A nanobody against a PemK/MazF toxin, edit by edit

A phenylalanine sits in a loop of this target, a type II toxin-antitoxin system PemK/MazF family toxin from Caulobacteraceae. Its ring lies at a site that also takes in a short strand and a helix bearing alanines and a glutamate. The binder was a nanobody, numbered here sequentially along its chain. All structures and outcomes below were computed, and none was checked by experiment.

Target sequence: MTPARGEIWVVAEKGPYTNKPRPALLIQAEGLDDHASLQFCLITSDPEARQDVFFRLPVEPTEANGLEAASTIQIDKVVTIRRDRVQTRCGVLEETLLGEVNAALIAFQGLG

Starting nanobody: EVQLVESGGGLVQAGGSLRLSCVASGITSSLEFMAWYRQPPGNERDWVATIVIGYTLAADSVKGRFTVSRDNAKNTLYLQMNSLEPEDTATYYCWDRFARIWGQGTLVTVSS

Predicted starting complex, target first:
């Protein structure tokens, strides 16, 4: 099973912290299946992450996206995860919101 | 306290053009994160185009034909639609991401 852009996966976070699985939105382009790692935007249910800025996008839980609580997609928190650290698929982000995510990524990274 | 009012919809022949307007009122909105969506008859609402702090992105189905822009002096978001096709028939909605409100919609009908 190859992860696809727009899917939400549970990933293991690297670092000095305990390994807590967390949801992340896959933003890596299609067609890079041989690449050893994947790029994601982190998703958090932490209320402190909600802000009225273009790079913090609220998302409500749905059956399609598989989130358990009201969450925030953090456009400013892009991480690279090894494929062996990508665990289970939670779901797929709604296409309407993915369009907004794409626009926010373009804006945040100055691509245009 | 924000209101969005769309206008400019109507009947147009295939190959024609329309410009939709979305006037924001009731607050000092910056129009920083705005989008157009459309709902074809009997279908779900689809993303059309988004503008975030001056960066724009459009759905693949309308790229090259539709352009989103804004005029902050008039508190107005625009959707310029060119080379219209019957598949573009829908009610078009303006969305303000920060206020989390929709406009009432304006109907576009493209005849062959």
């Amino acid at each position: 099973m190859t992860p696809a852009r727009g899917e939400i996966w549970v990933v293991a976070e690297k670092g000095p912290y305990t390994n807590k699985p967390r949801p992340a939105l896959l933003i890596q382009a299609e067609g890079l299946d041989d690449h050893a790692s994947l790029q994601f935007c982190l998703i958090t249910s932490d209320p402190e992450a909600r802000q009225d800025v273009f790079f913090r996008l609220p998302v409500e839980p749905t059956e399609a996206n598989g989130l358990e609580a009201a969450s925030t997609i953090q456009i400013d928190k892009v991480v690279t995860i090894r494929r062996d650290r990508v665990q289970t698929r939670c779901g797929v982000l709604e296409e309407t919101l993915l369009g907004e995510v794409n626009a926010a990524l373009i804006a945040f990274q100055g691509l245009g | 306290e924000v209101q969005l009012v769309e206008s400019g919809g109507g009947l147009v022949q295939a190959g024609g053009s329309l410009r939709l307007s979305c006037v924001a009122s009731g607050i000092t909105s910056s129009l920083e994160f705005m989008a157009w969506y459309r709902q074809p008859p009997g279908n779900e609402r689809d993303w059309v185009a988004t503008i975030v702090i001056g960066y724009t992105l459009a759905a693949d189905s309308v790229k090259g034909r539709f352009t989103v822009s804004r005029d902050n002096a008039k508190n107005t978001l625009y959707l310029q639609m060119n080379s219209l096709e019957p598949e573009d028939t829908a009610t078009y909605y303006c969305w303000d991401r920060f206020a989390r409100i929709w406009g009432q919609g304006t109907l576009v009908t493209v005849s062959s």

In the starting model, all three of the nanobody's binding loops (CDR1, CDR2 and CDR3) and part of its framework touched the target. Each trial edited the best design so far, called the template.

Trial 1. Relative to the template, Phe33Val probably bound worse. The binder's Phe33, in CDR1, had rested against the target's Phe54, Leu57, Glu100 and Ala104, and with valine there was no reliable model of the complex. In these surroundings, the smaller side chain may have left too much space between the target's loop and helix. Phe33 stayed.

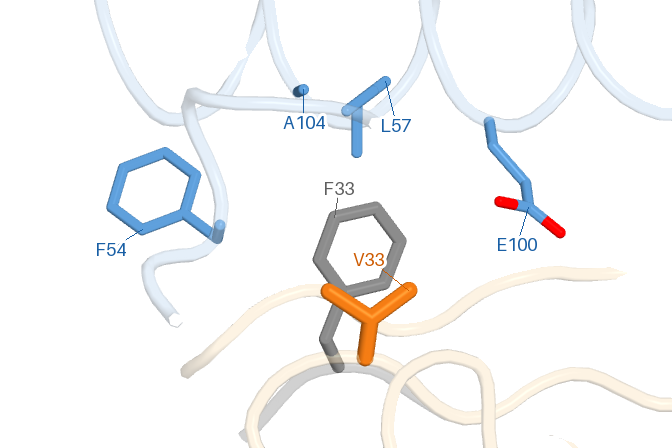
Phe33Val, with the old side chain in gray, the new one in orange, and the target's Phe54, Leu57, Glu100 and Ala104 in blue. Throughout, dashed lines are the polar contacts of just the one model drawn; some don't hold up in repeat predictions, and the text doesn't count them.

Trial 2. Arg100Asp was predicted to be favorable for binding. The CDR3 arginine had leaned on the target's Pro58, whereas the aspartate made no lasting contact. The binder's Trp95 traded its hydrogen bond to the target's Glu100 for packing against it, and the binder's Tyr37 stopped packing against the target's Thr96. These shifts did not explain the gain, but the variant became the template.

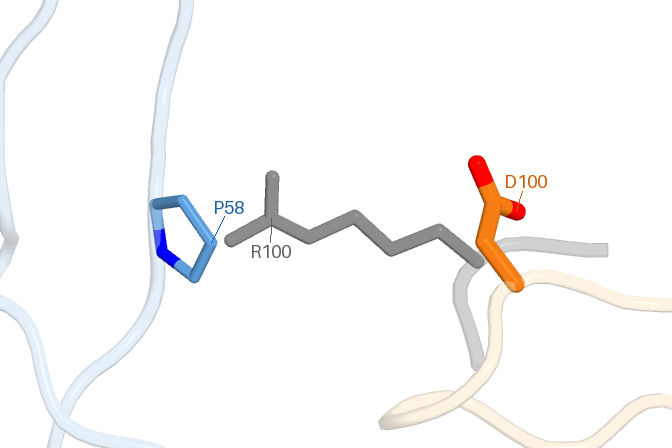
Arg100Asp beside the target's Pro58.

Trial 3. Let's talk about Phe98Leu. It badly hurt predicted binding. The CDR3 phenylalanine had covered the target's loop at Asp52, Val53 and Phe54, and the leucine variant could not be placed with confidence. Leucine is also hydrophobic, but this template may have depended on the ring's broader surface. The edit was dropped.

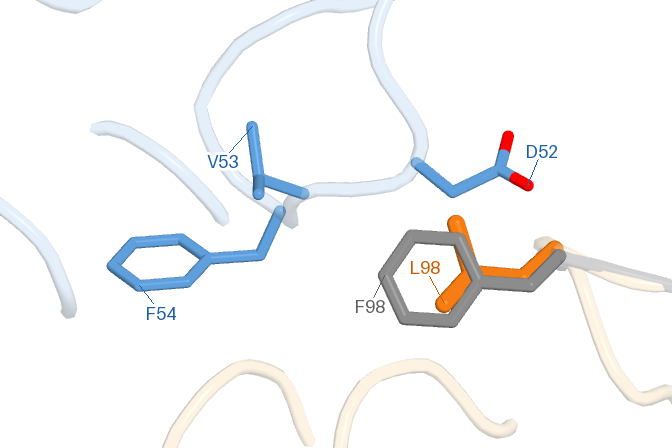
Phe98Leu laid onto the earlier pose, with the target's Asp52, Val53 and Phe54.

Trial 4. Compared with the template, Ser30Asn+Ile53Leu probably bound far worse. The binder's Ser30, in CDR1, had made no consistent contact, while its Ile53, in CDR2, had sat against the target's Phe54 and Ala107. No convincing complex emerged. Moving the side chain's branch point might have spoiled that fit, but the two edits could not be separated. Neither was kept.

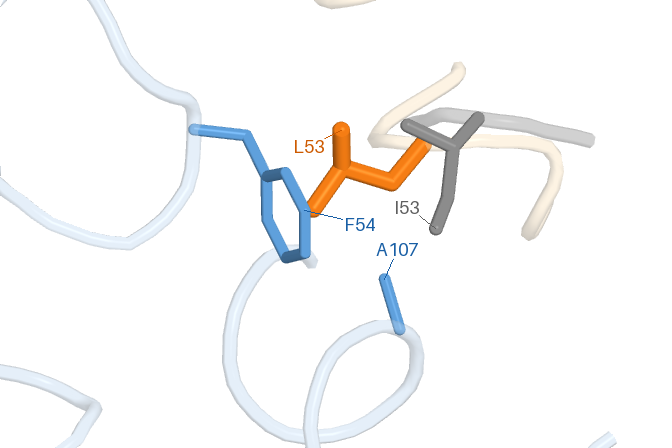
Ile53Leu laid onto the earlier pose, with the target's Phe54 and Ala107.

Trial 5. Tyr55Asp was strongly unfavorable for predicted binding. The CDR2 tyrosine had lain across the target's Ile106, Ala107, Gly110, Leu111 and Gly112, from the helix to the end of the chain. With aspartate, the binding mode became uncertain. A short, charged side chain was presumably a poor cover for this largely nonpolar patch, and Tyr55 remained.

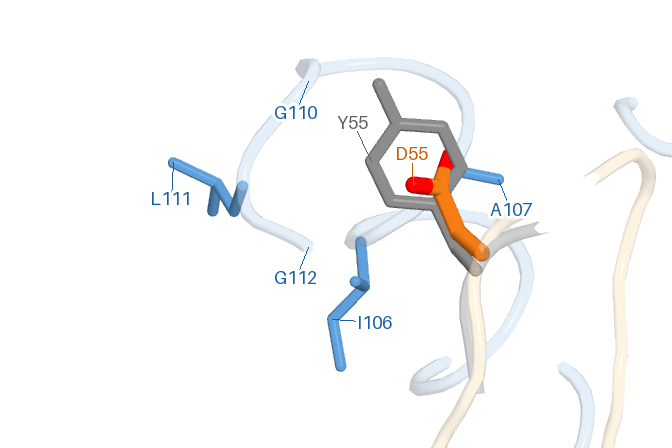
Tyr55Asp with the target's Ile106, Ala107, Gly110, Leu111 and Gly112.

Trial 6. Let's turn to Phe33Val+Leu57Phe. The pair helped predicted binding greatly. In CDR2, Leu57 had touched the target's Asn102, Ala103 and Ile106, while the new ring lay along the helix on Gly99, Glu100 and Ala103. Glycine and alanine leave room for a flat ring to approach a helix closely. In CDR1, Val33 kept only the contact with the target's Phe54, and that loop gained a new grip: Ser30 hydrogen-bonded to the backbone of the target's Asp52, and Glu32 both bonded to the backbone of Phe54 and packed against it. The binder's Thr50, Val52 and Tyr55 each gave up a little packing. Phe33Val had fared worse alone and Leu57Phe was never tried alone, so the credit belonged to the pair, which may have let the nanobody settle differently. Both edits entered the template.

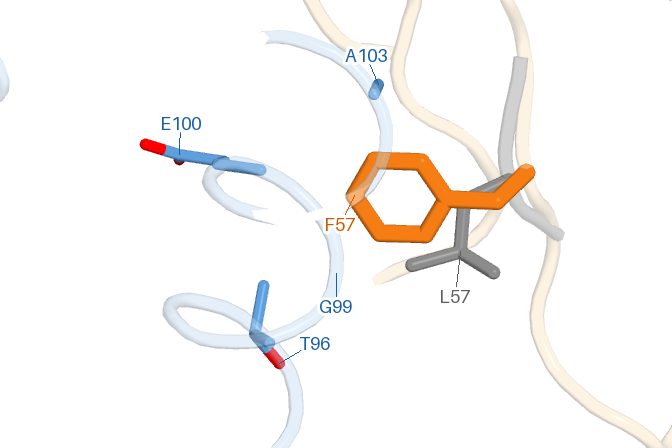
Leu57Phe, with the old binder laid onto the new pose, beside the target's Thr96, Gly99, Glu100 and Ala103.

Trial 7. Against the new template, Ser30Tyr+Val33Tyr probably bound far worse. In CDR1, Ser30 had bonded to the backbone of the target's Asp52, and Val33 had touched its Phe54. The variant had no dependable pose. Two bulky rings may have crowded a loop that now sat close to the target, though either could have been responsible. Both were discarded.

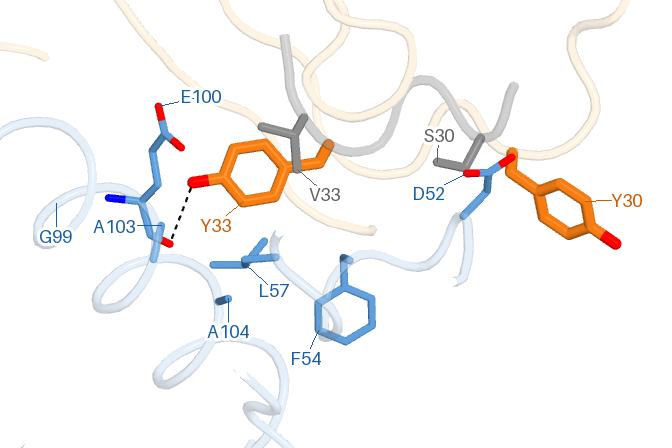
Val33Tyr and Ser30Tyr with the target's Asp52, Phe54, Leu57, Glu100 and Ala104.

Trial 8. Phe98Leu, tried again, was favorable for predicted binding. The CDR3 leucine kept the ring's contacts with the target's Asp52, Val53 and Pro58 but let go of Phe54. Meanwhile the binder's Ser30 drew in against Asp52, adding packing and hydrogen bonds, including through its own backbone. This edit had done badly in trial 3. With Glu32 now also holding the target's loop, the ring may have become dispensable, and a smaller side chain may have let CDR1 close in. Leu98 joined the template.

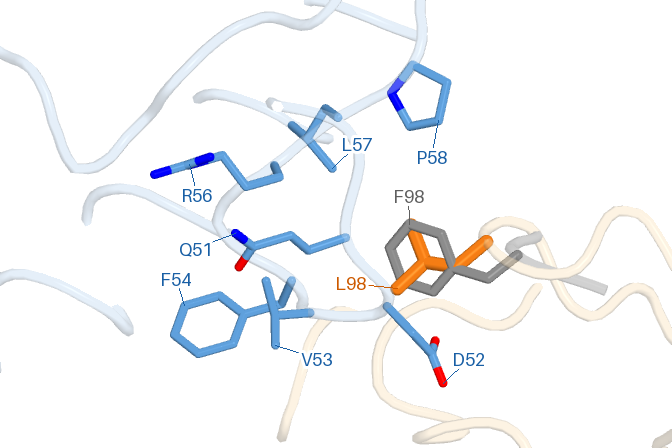
Phe98Leu with the target's Asp52, Val53, Phe54 and Pro58 among the residues drawn.

Trial 9. Consider Glu32Gln+Leu98Gly. It sharply hurt predicted binding. In CDR1, glutamine preserved glutamate's packing and backbone hydrogen bond with the target's Phe54. In CDR3, glycine lost leucine's hold on the target's Val53 and Pro58 and only grazed Asp52, although the binder's Val33 picked up the target's Glu100. The missing side chain was the likelier cause, but the lost charge at position 32 could not be ruled out. The template stood.

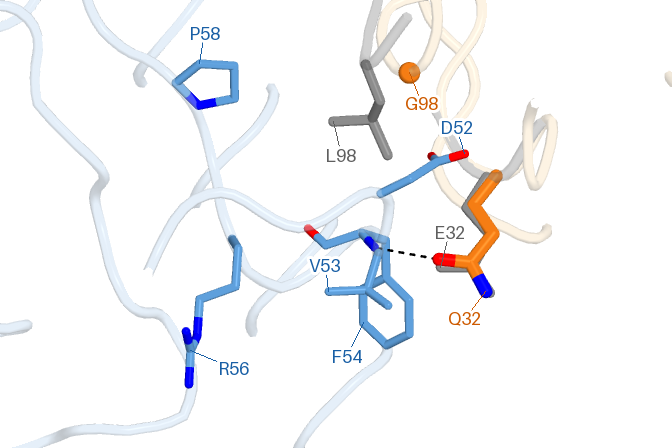
Glu32Gln and Leu98Gly with the target's Asp52, Val53, Phe54, Arg56 and Pro58.

Trial 10. Relative to the template, Glu32Trp probably bound much worse. The CDR1 tryptophan packed against the target's Val53 and Phe54, but glutamate's hydrogen bond to the Phe54 backbone was gone. The binder's Ser30 also lost its packing and some hydrogen bonding with the target's Asp52. Added nonpolar surface apparently could not replace well-placed polar contacts, and Glu32 stayed.

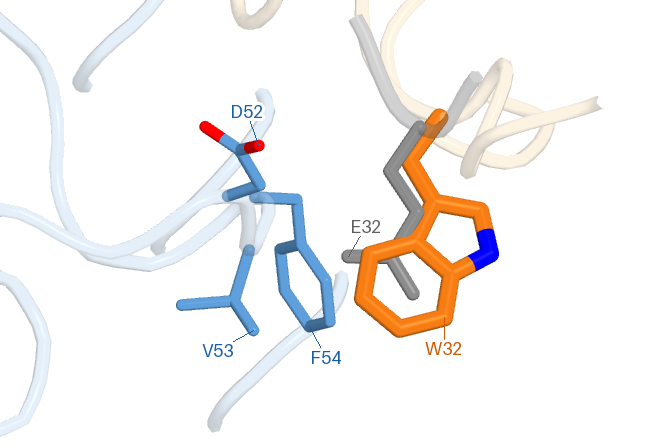
Glu32Trp with the target's Asp52, Val53 and Phe54.

Trial 11. Tyr55Arg was predicted to be highly unfavorable for binding. The CDR2 tyrosine had been resting on the target's Ala103, Ile106, Ala107 and Gly112, and no trustworthy complex formed with arginine. Both charges had now done poorly here, consistent with a patch suited to an uncharged ring. The edit was set aside.

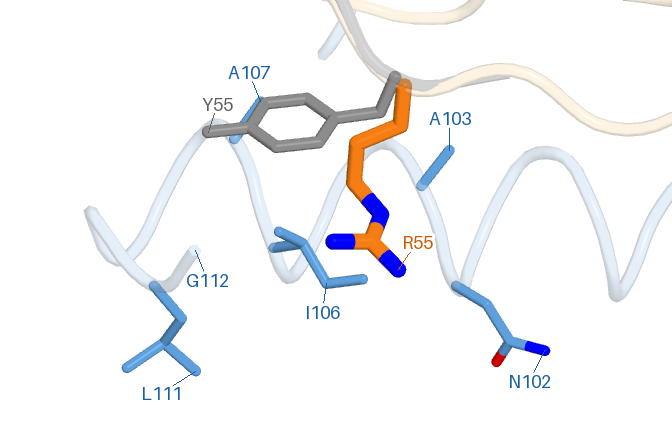
Tyr55Arg laid onto the earlier pose, with the target's Ala103, Ile106, Ala107 and Gly112 among the residues drawn.

Trial 12. Let's talk about Ser29Tyr. It hurt predicted binding. Serine and tyrosine alike only brushed the target's Asp52 from this CDR1 position, but the neighboring Ser30 lost its hydrogen bonds to that residue. The larger side chain seemed to disturb the binder's loop while adding nothing of its own. Ser29 was retained.

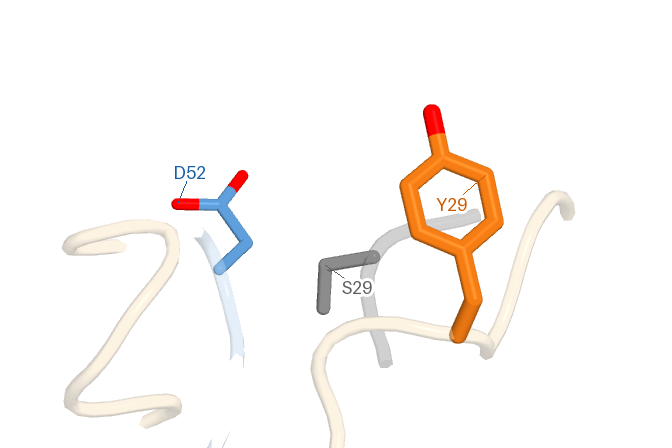
Ser29Tyr beside the target's Asp52.

Trial 13. Next to the template, Ile53His probably bound far worse. The CDR2 isoleucine had nestled against the target's Phe54 and Ala107, and the histidine variant found no clear placement. A flat, polar ring was plausibly a poor substitute for a branched hydrocarbon between these nonpolar residues. Ile53 remained.

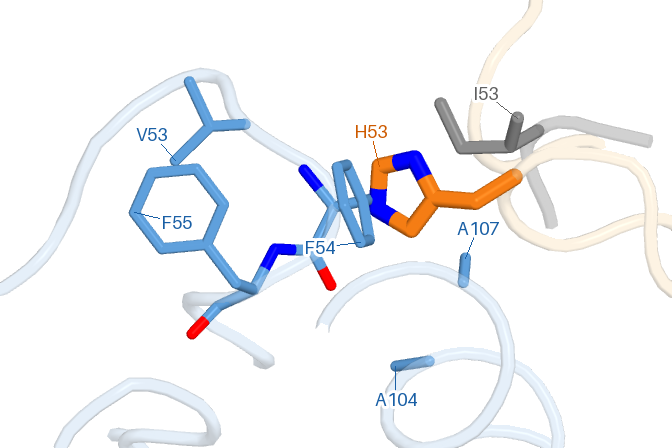
Ile53His laid onto the earlier pose, with the target's Val53, Phe54, Phe55, Ala104 and Ala107.

Trial 14. Val33Pro+Tyr55Trp was very unfavorable for predicted binding. Val33 in CDR1 had touched the target's Phe54, and Tyr55 in CDR2 had covered the helix around Ile106 and Ala107. The resulting pose was too uncertain to read. Proline could have distorted the binder's backbone, or tryptophan could have been too large for the patch. Neither was carried forward.

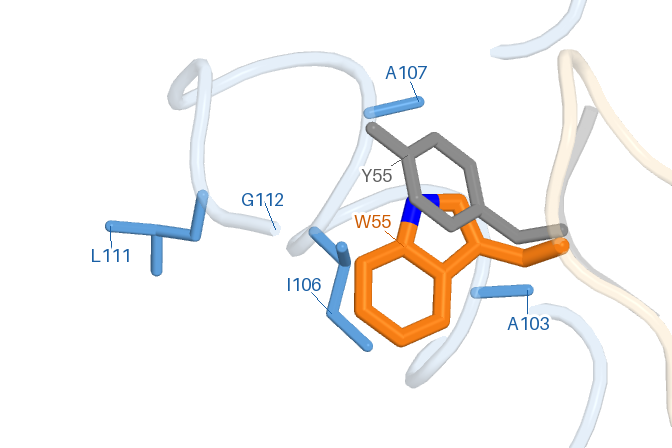
Tyr55Trp laid onto the earlier pose, with the target's Ala103, Ile106, Ala107, Leu111 and Gly112.

Trial 15. Now take Thr50Ile+Arg97Tyr. It severely hurt predicted binding. Thr50 in CDR2 had hardly reached the target's Glu100. Arg97 in CDR3 had formed a salt bridge with that glutamate, hydrogen-bonded to the backbone of the target's Pro58, and packed against both. The variant yielded no credible complex. Tyrosine cannot form a salt bridge, which made it the main suspect, though it was not tested alone. The template was unchanged.

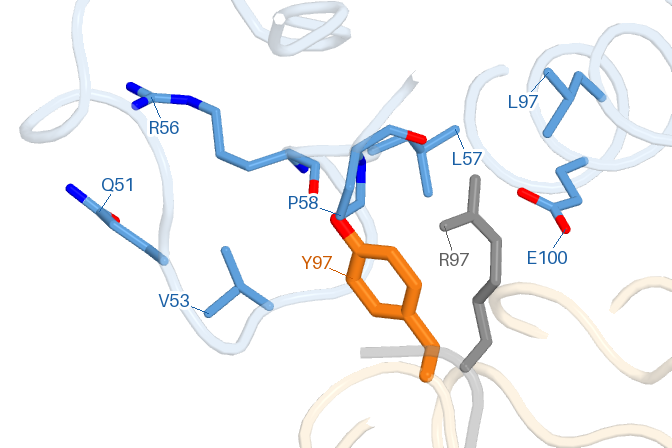
Arg97Tyr laid onto the earlier pose, with the target's Arg56, Leu57, Pro58 and Glu100 among the residues drawn.

Trial 16. Relative to the template, Val33Phe+Arg97Lys probably bound far worse. The edits replaced CDR1's small contact with the target's Phe54 and CDR3's link to its Pro58 and Glu100, and left no reliable pose. Lysine keeps the charge but lacks arginine's broad, forked tip for bridging two partners. The restored ring might also have stopped fitting once positions 57 and 98 had changed. Both edits were dropped.

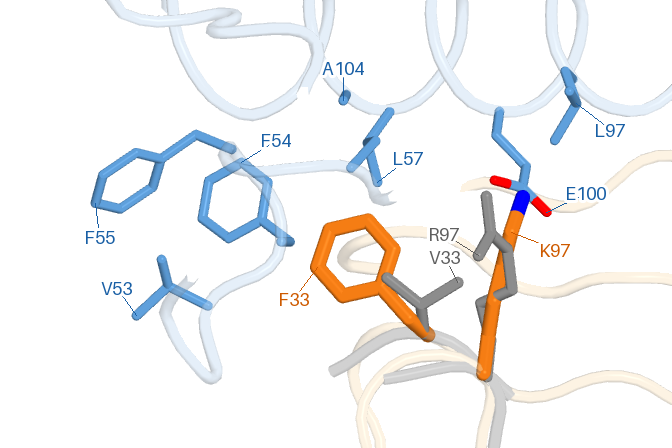
Arg97Lys and Val33Phe laid onto the earlier pose, with the target's Phe54, Leu57, Glu100 and Ala104 among the residues drawn.

The best design overall came from trial 8 and carried Phe33Val+Leu57Phe+Phe98Leu+Arg100Asp. Its interface was modelled with confidence, and it was predicted to bind far better than the start.

Final nanobody: EVQLVESGGGLVQAGGSLRLSCVASGITSSLEVMAWYRQPPGNERDWVATIVIGYTFAADSVKGRFTVSRDNAKNTLYLQMNSLEPEDTATYYCWDRLADIWGQGTLVTVSS

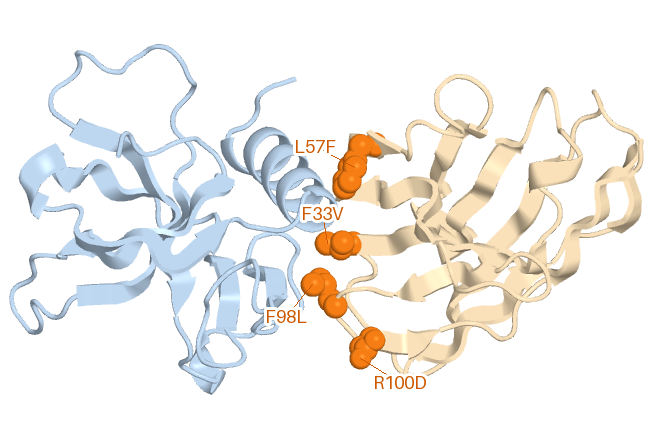
The whole final complex, with the target in pale blue, the binder in pale orange, and side chains that differ from the start as orange spheres.

On this target, the predictions favored surrounding Phe54 with compact nonpolar side chains, the binder's Val33, Val52 and Ile53, while pinning its loop with hydrogen bonds from the binder's Ser30 and Glu32. Along the target's helix they favored aromatic rings, with Phe57 over Gly99 and Ala103, and Tyr55 over Ile106 and Ala107. In CDR3 they favored Arg97, linking the target's Glu100 to its Pro58 backbone, and a medium-sized hydrophobic residue at 98 against the target's Val53 and Pro58. Aspartate was preferred to arginine at binder position 100, for no evident reason.

The predictions argued against charge at binder position 55, histidine at 53, and bulky rings at 29 or 32. Variants that replaced Arg97 or stripped the side chain from 98 also did poorly, though always alongside another edit. Finally, the smaller residues at 33 and 98 were favored only in designs that also had Phe57, so an edit that fares poorly on one template can be worth revisiting on another.